# Side-chain replacements in a helical minibinder

The target is a HicB-like antitoxin domain-containing protein from the Parcubacteria group.

Target sequence: MPQIKLKTEFFEEDGQIIGIAPEINVGSSGRDIVDAQRSLKEAIELWIEGCIEMGTLEQVLDEDGFSRKADGDWVHRQALSHQTATFSLPDLAVMA

Starting binder: MSEEEELEELRRKLKRAINRAMSKADFAMRQELRALRKRLSSSEEESEEEREIIEKLIEIVEKMKKDMQYIFFEAERAIDRLVEESR

A model of the two together, with the target as the first chain:
């Protein structure tokens, strides 16, 4: 049975937990981390269901940057590196 | 069933409905974008004016897809916030 590996990221914002799967642009939210995890899982499952209903799963995954491995699993094409750069901002003044 | 449990079930039901609607809309727009892009790449017989129109149509559909994703996501956040504030 083929599988897909998806990154999931969770953030706190305005008293809520935001969950996203950035590779497929699917997001959901919850009142806490457990709720957000459940909500995002359901959103991803519905996204996959929609792809299957339209008969477009492989095409959509390719568009989103996934490749099918020899074993049938889908893996996102990975970045060669992740780098951070720092840039200076001009001084800001606050007028009363 | 308590009122709190009923609200939680309603919250989750609404979010599932929103996610389902968003998924279907997203795939419909992807399908149209695919057709528009294929038209651009497969024909040298179209005039420059026709090609420019198709390119603009692609931009419109891409923007609509992005805007819809934002609207659906914000609706989920609003639902979550409302139910949490009522506890």

All structures and outcomes here are computed predictions about the interface, not measurements.

## Trial 1

Q: Binder R34 (helix 1) contacts target Q59 and E63, while R77 (helix 2) salt-bridges target E13 and D14. Is R34H with R77G beneficial, detrimental or neutral?

A: Neutral in the prediction, so the starting design remains the incumbent, the best so far. H34 hydrogen-bonds to target E63, and G77 loses the salt bridges. The contacts do not explain why that loss is tolerated.

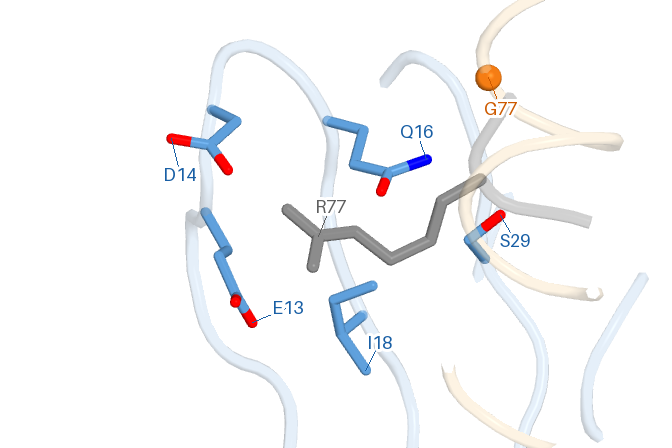
R77G near target E13, D14 and Q16, with the old side chain gray, the new orange and target residues blue. Here and below, any dashes link polar atoms that lie close in one sampled model; only those that persist from model to model count as bonds in the text.

## Trial 2

Q: Binder N19 (helix 1) rests against target A43, while M22 and K65 lack stable partners. Would N19H, M22Q and K65E strengthen the grip?

A: Yes, predicted binding strengthens, and all are kept. H19 still meets target A43 and also hydrogen-bonds to target S28. With Q22 and E65 unengaged, the likeliest contributor is this polar ring spanning a target helix and strand.

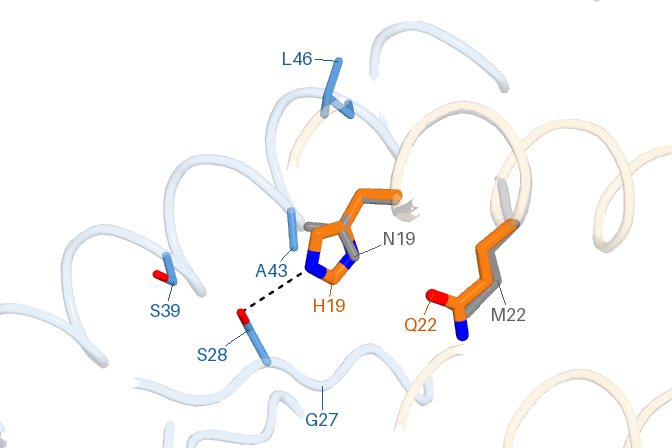
N19H and M22Q near target G27, S28 and A43.

## Trial 3

Q: In binder helix 2, F73 covers target I18, G27 and S28, and M64 makes no lasting contact. Imagine the incumbent with M64E and F73I. How would affinity compare?

A: Predicted affinity is higher, and both carry forward. I73 covers the same patch, E64 stays free, and binder D26 gains a hydrogen bond to target W47. A smaller hydrophobe may sit better on the target's strands.

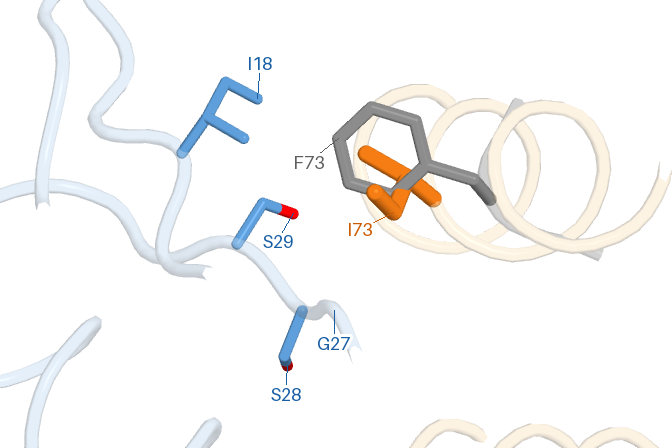
F73I beside target I18, G27 and S28.

## Trial 4

Q: In binder helix 1, S23 grazes target L46, W47 and G50, and R34 salt-bridges target E63. Which label fits S23A with R34H: beneficial, detrimental or neutral?

A: Neutral, as modelled, so the incumbent stays. A23 nestles against target W47, and H34 hydrogen-bonds to target Q59 and E63, perhaps offsetting the salt bridges that binder positions 30 and 34 lose.

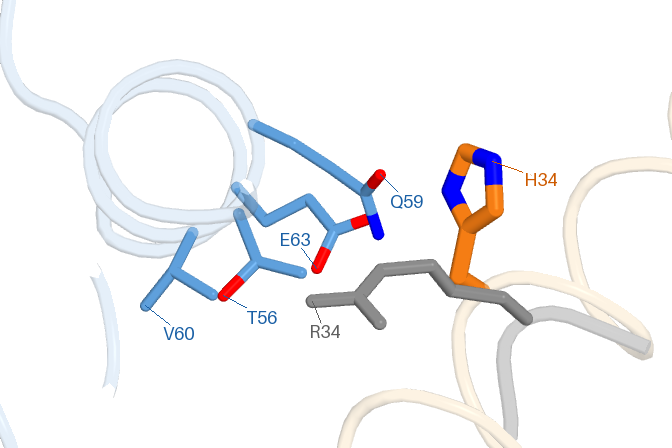
R34H beside target Q59 and E63.

## Trial 5

Q: Binder Q69 (helix 2) touches target N25 and hydrogen-bonds to the target's V26 backbone, while R34 still pairs with target E63. Would R34H and Q69V tighten binding?

A: Yes, the modelled grip tightens, and both are adopted. V69 lies along target N25, V26 and G27, while H34 makes only glancing contact. Since R34H also appears in neutral trials, valine's compact fit against the strand is the likelier cause.

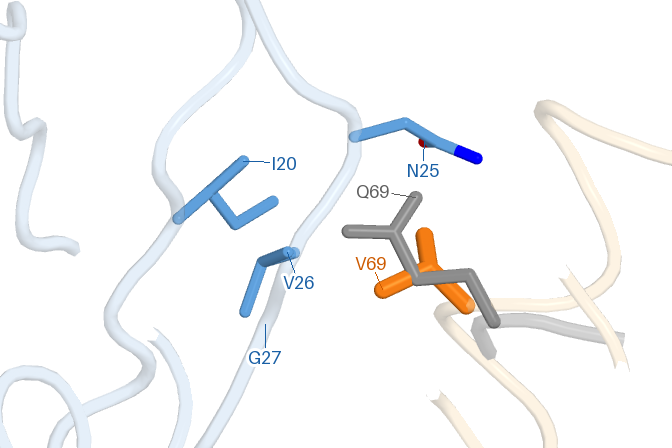
Q69V beside target N25, V26 and G27.

## Trial 6

Q: In binder helix 1, K15 hydrogen-bonds to the target's S29 backbone, R16 brushes target E42 and L46, and D26 hydrogen-bonds to target W47. How would a version with K15I, R16L and D26M compare?

A: Computed affinity is comparable, and none is kept. Those hydrogen bonds vanish, but L16 leans on target E42 and binder H19 bonds to target S39, which may compensate.

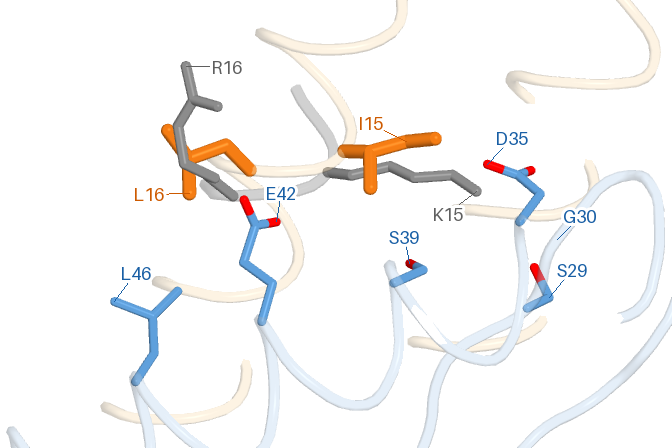
K15I and R16L near target S29, S39 and E42.

## Trial 7

Q: Binder R20 (helix 1) rests on target L46. In helix 2, V69 lines target N25 to G27, and E76 hydrogen-bonds to target S28 and S29. Are R20E, V69Y and E76R together beneficial, detrimental or neutral?

A: Strongly detrimental in the prediction, so the incumbent stands. No reliable bound arrangement emerges, leaving no contacts to interpret. Tyrosine's bulk or either charge reversal could be responsible.

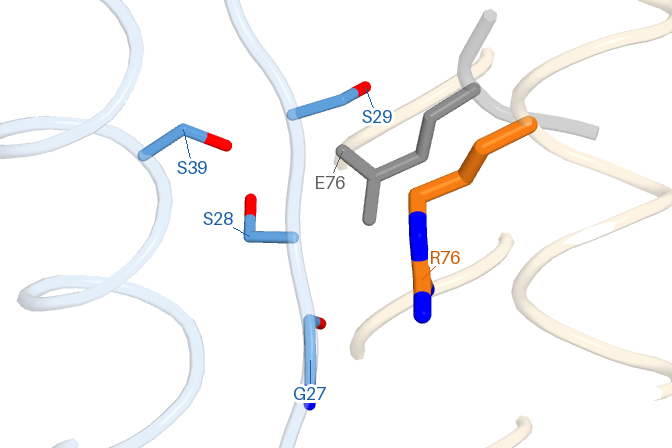
E76R with target S28, S29 and S39.

## Trial 8

Q: Binder H19 and E76 both hydrogen-bond to target S28, and V69 lies along the same target strand. Would H19L, V69F and E76Q improve the hold?

A: No, predicted binding is far weaker, and all are dropped. L19 still touches target A43 and L46 but cannot bond to target S28, although Q76 does. F69 reaches target I20, which binder Y70 releases. The lost histidine bond and aromatic crowding are both plausible causes.

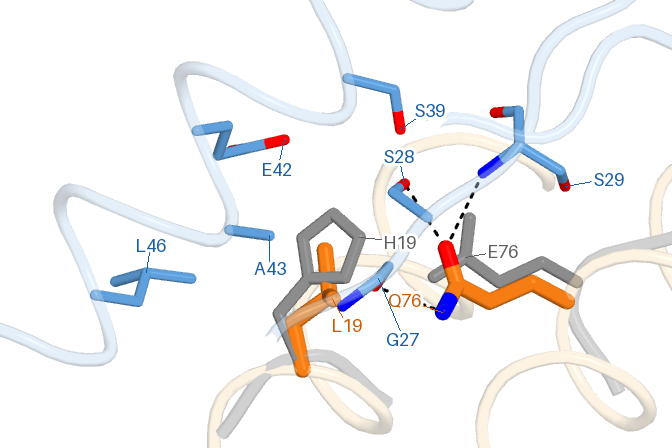
H19L and E76Q near target S28, A43 and L46.

## Trial 9

Q: Binder D26 hydrogen-bonds to target W47, and R77 engages target E13, D14, Q16 and I18. Picture a version with D26S and R77K. Where would its affinity fall?

A: Predicted affinity is roughly unchanged, so the incumbent remains. S26 only skims target W47, suggesting that bond is dispensable. K77 preserves the positive charge and the salt bridges to target E13 and D14.

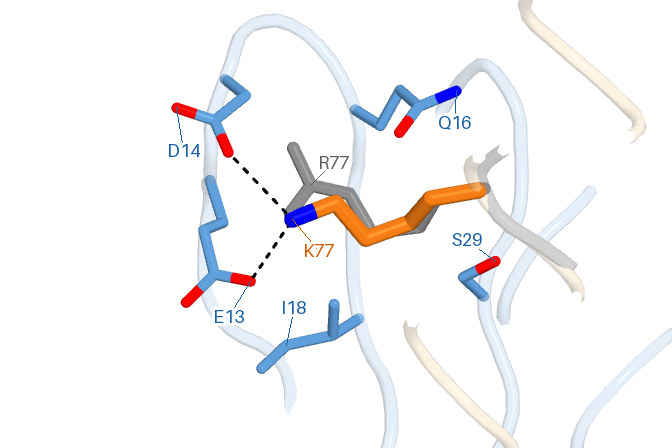
R77K beside target E13, D14 and Q16.

## Trial 10

Q: Binder K15 bonds to the target's S29 backbone, and R81, late in helix 2, grazes target Q16. Is K15L with R81P beneficial, detrimental or neutral?

A: Detrimental by a large computed margin, and neither is kept. Neither new residue holds the target, and binder Q22, R30 and R77 lose backbone hydrogen bonds. Because trial 6 tolerates a hydrophobe at position 15, proline distorting the helix is the stronger suspect.

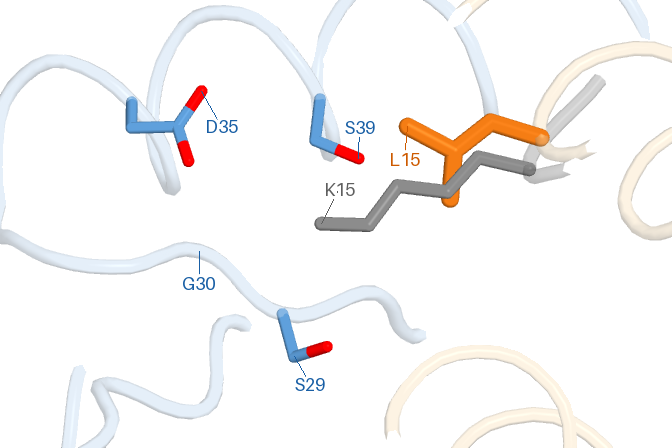
K15L near target S29, D35 and S39.

## Trial 11

Q: In binder helix 2, I60 has no regular target partner, and E76 bonds to target S28 and S29. Would I60E and E76N strengthen binding?

A: Yes, binding is predicted to strengthen, and both join the incumbent. N76 retains the bond to target S28, E60 stays unengaged, and binder H19 settles against target S28 and S39. A shorter, uncharged residue at 76 may give the histidine room.

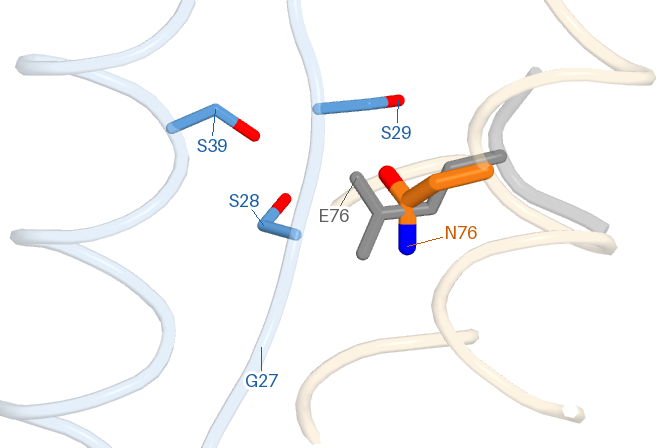
E76N beside target S28, S29 and S39.

## Trial 12

Q: Binder D26 bonds to target W47, R30 touches target V60 and salt-bridges target D64, and K66 brushes target N25. Imagine making D26A, R30Q and K66Q. How would affinity compare?

A: Modelled affinity rises, and all carry forward. Q30 stays against target V60 without the salt bridge, while A26 and Q66 make only faint contact. The contacts offer no clear explanation, though fewer charges may make it easier to shed water on binding.

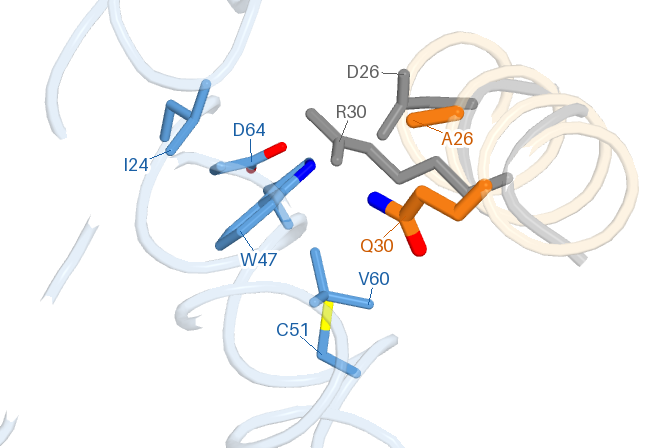
R30Q and D26A near target W47, V60 and D64.

## Trial 13

Q: Binder S23 bonds to the target's L46 backbone, F27 rests on target M54, and N76 bonds to target S28. Which label suits S23A, F27Q and N76V: beneficial, detrimental or neutral?

A: Beneficial, as computed, and all are kept. Q27 still meets target M54 and adds a hydrogen bond to the target's G50 backbone. V76 sits against target S29, A23 grazes target L46 and W47, and binder K15 gains bonds to target D35 and S39. The new polar links may help, but no replacement is isolated.

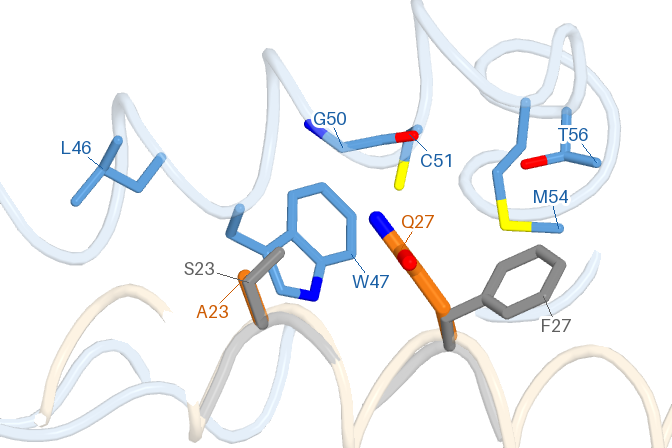
F27Q and S23A near target W47, G50 and M54.

## Trial 14

Q: Binder K15 bonds to target S29, D35 and S39, Q27 bonds to target G50, and I73 covers target I18, I20, G27 and S28. Would K15Y, Q27I and I73Q firm up the grip?

A: No, the predicted grip weakens, and the incumbent stays. Y15 and I27 touch the target but lose their predecessors' polar bonds. Q73 gains backbone hydrogen bonds yet leaves target I18 and I20, whose nonpolar side chains probably prefer isoleucine.

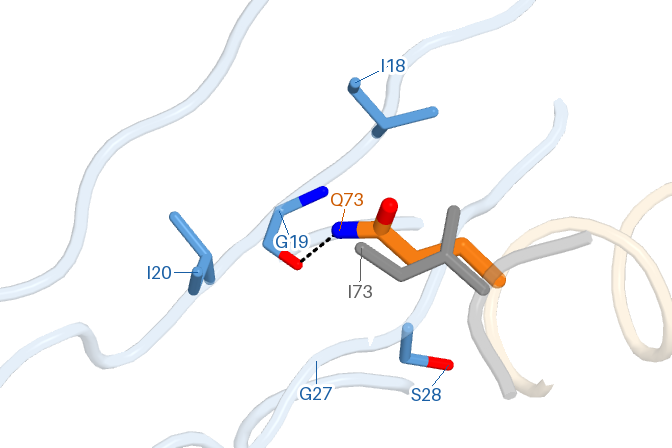
I73Q beside target I18, G19 and I20.

## Trial 15

Q: Along binder helix 1, E8 salt-bridges target R31, A26 skims target W47, and Q30 touches target V60. How would a version with E8R, A26E and Q30E compare?

A: Expected affinity is lower, so none is adopted. R8 loses the salt bridge, E26 presses against target N25 and W47, and E30 lies near the acidic target residues E63 and D64. Mismatched charges are the likely cost.

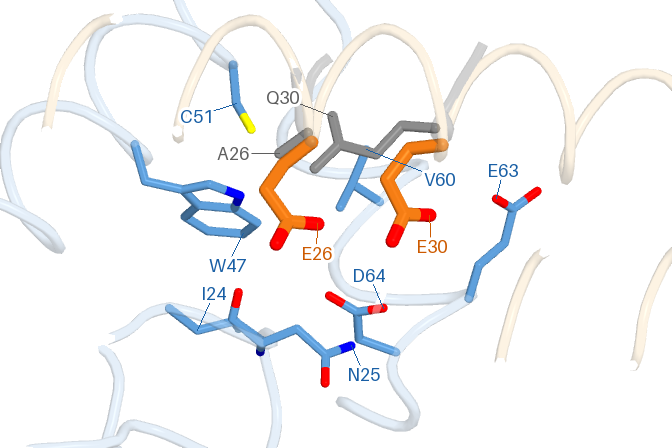
Q30E and A26E near target W47, E63 and D64.

## Trial 16

Q: Binder H19 hydrogen-bonds to target S28 and E42, and R77's partners include target E13, D14 and Q16. Is H19I with R77W beneficial, detrimental or neutral?

A: Heavily detrimental in the prediction, and both are discarded. I19 retains only target A43, and W77 keeps target Q16 but loses the acidic partners. Since glycine is tolerated at 77 and trial 8 also removes the histidine, losing H19 probably matters, though tryptophan's bulk may contribute.

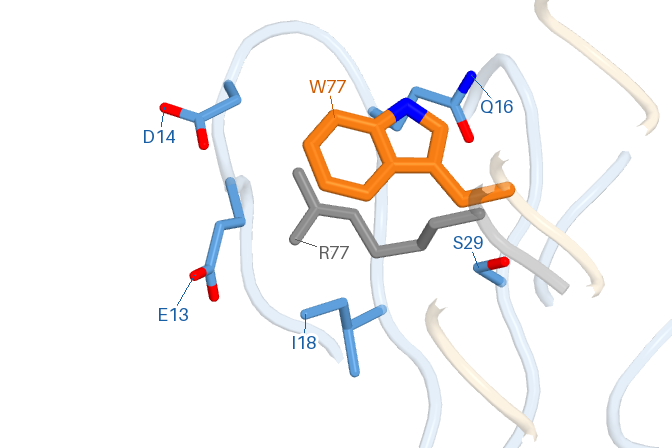
R77W beside target E13, D14 and Q16.

## What this target wants

The best design is the incumbent from trial 13, predicted to bind far better than the start. It carries N19H, M22Q, S23A, D26A, F27Q, R30Q, R34H, I60E, M64E, K65E, K66Q, Q69V, F73I and E76V.

Final binder: MSEEEELEELRRKLKRAIHRAQAKAAQAMQQELHALRKRLSSSEEESEEEREIIEKLIEEVEKEEQDMVYIFIEAVRAIDRLVEESR

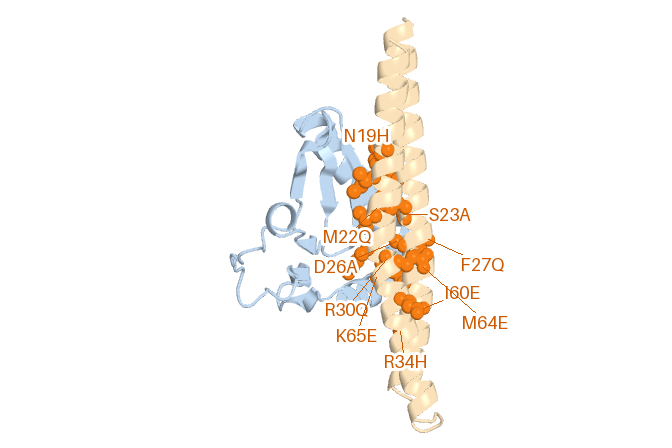
The final complex, with the target pale blue, the binder pale orange and side chains that differ from the start as orange spheres.

Because the replacements come in groups, preferences at single positions are inferences. On binder helix 1, the predictions favor histidine at 19, linking target S28 and E42, and glutamine at 27, reaching the target's G50 backbone. They also favor uncharged residues at 26 and 30, with E8 and K15 complementing target R31 and D35.

On binder helix 2, they favor compact hydrophobes at 69 and 73 against the target's strands, and a short, uncharged residue at 76. Binder R77 contacts the target extensively but appears replaceable by lysine or glycine.

The predictions disfavor combinations that put an aliphatic residue at binder position 19, an aromatic at 69 or 77, proline within helix 2, or an acid facing target E63 and D64.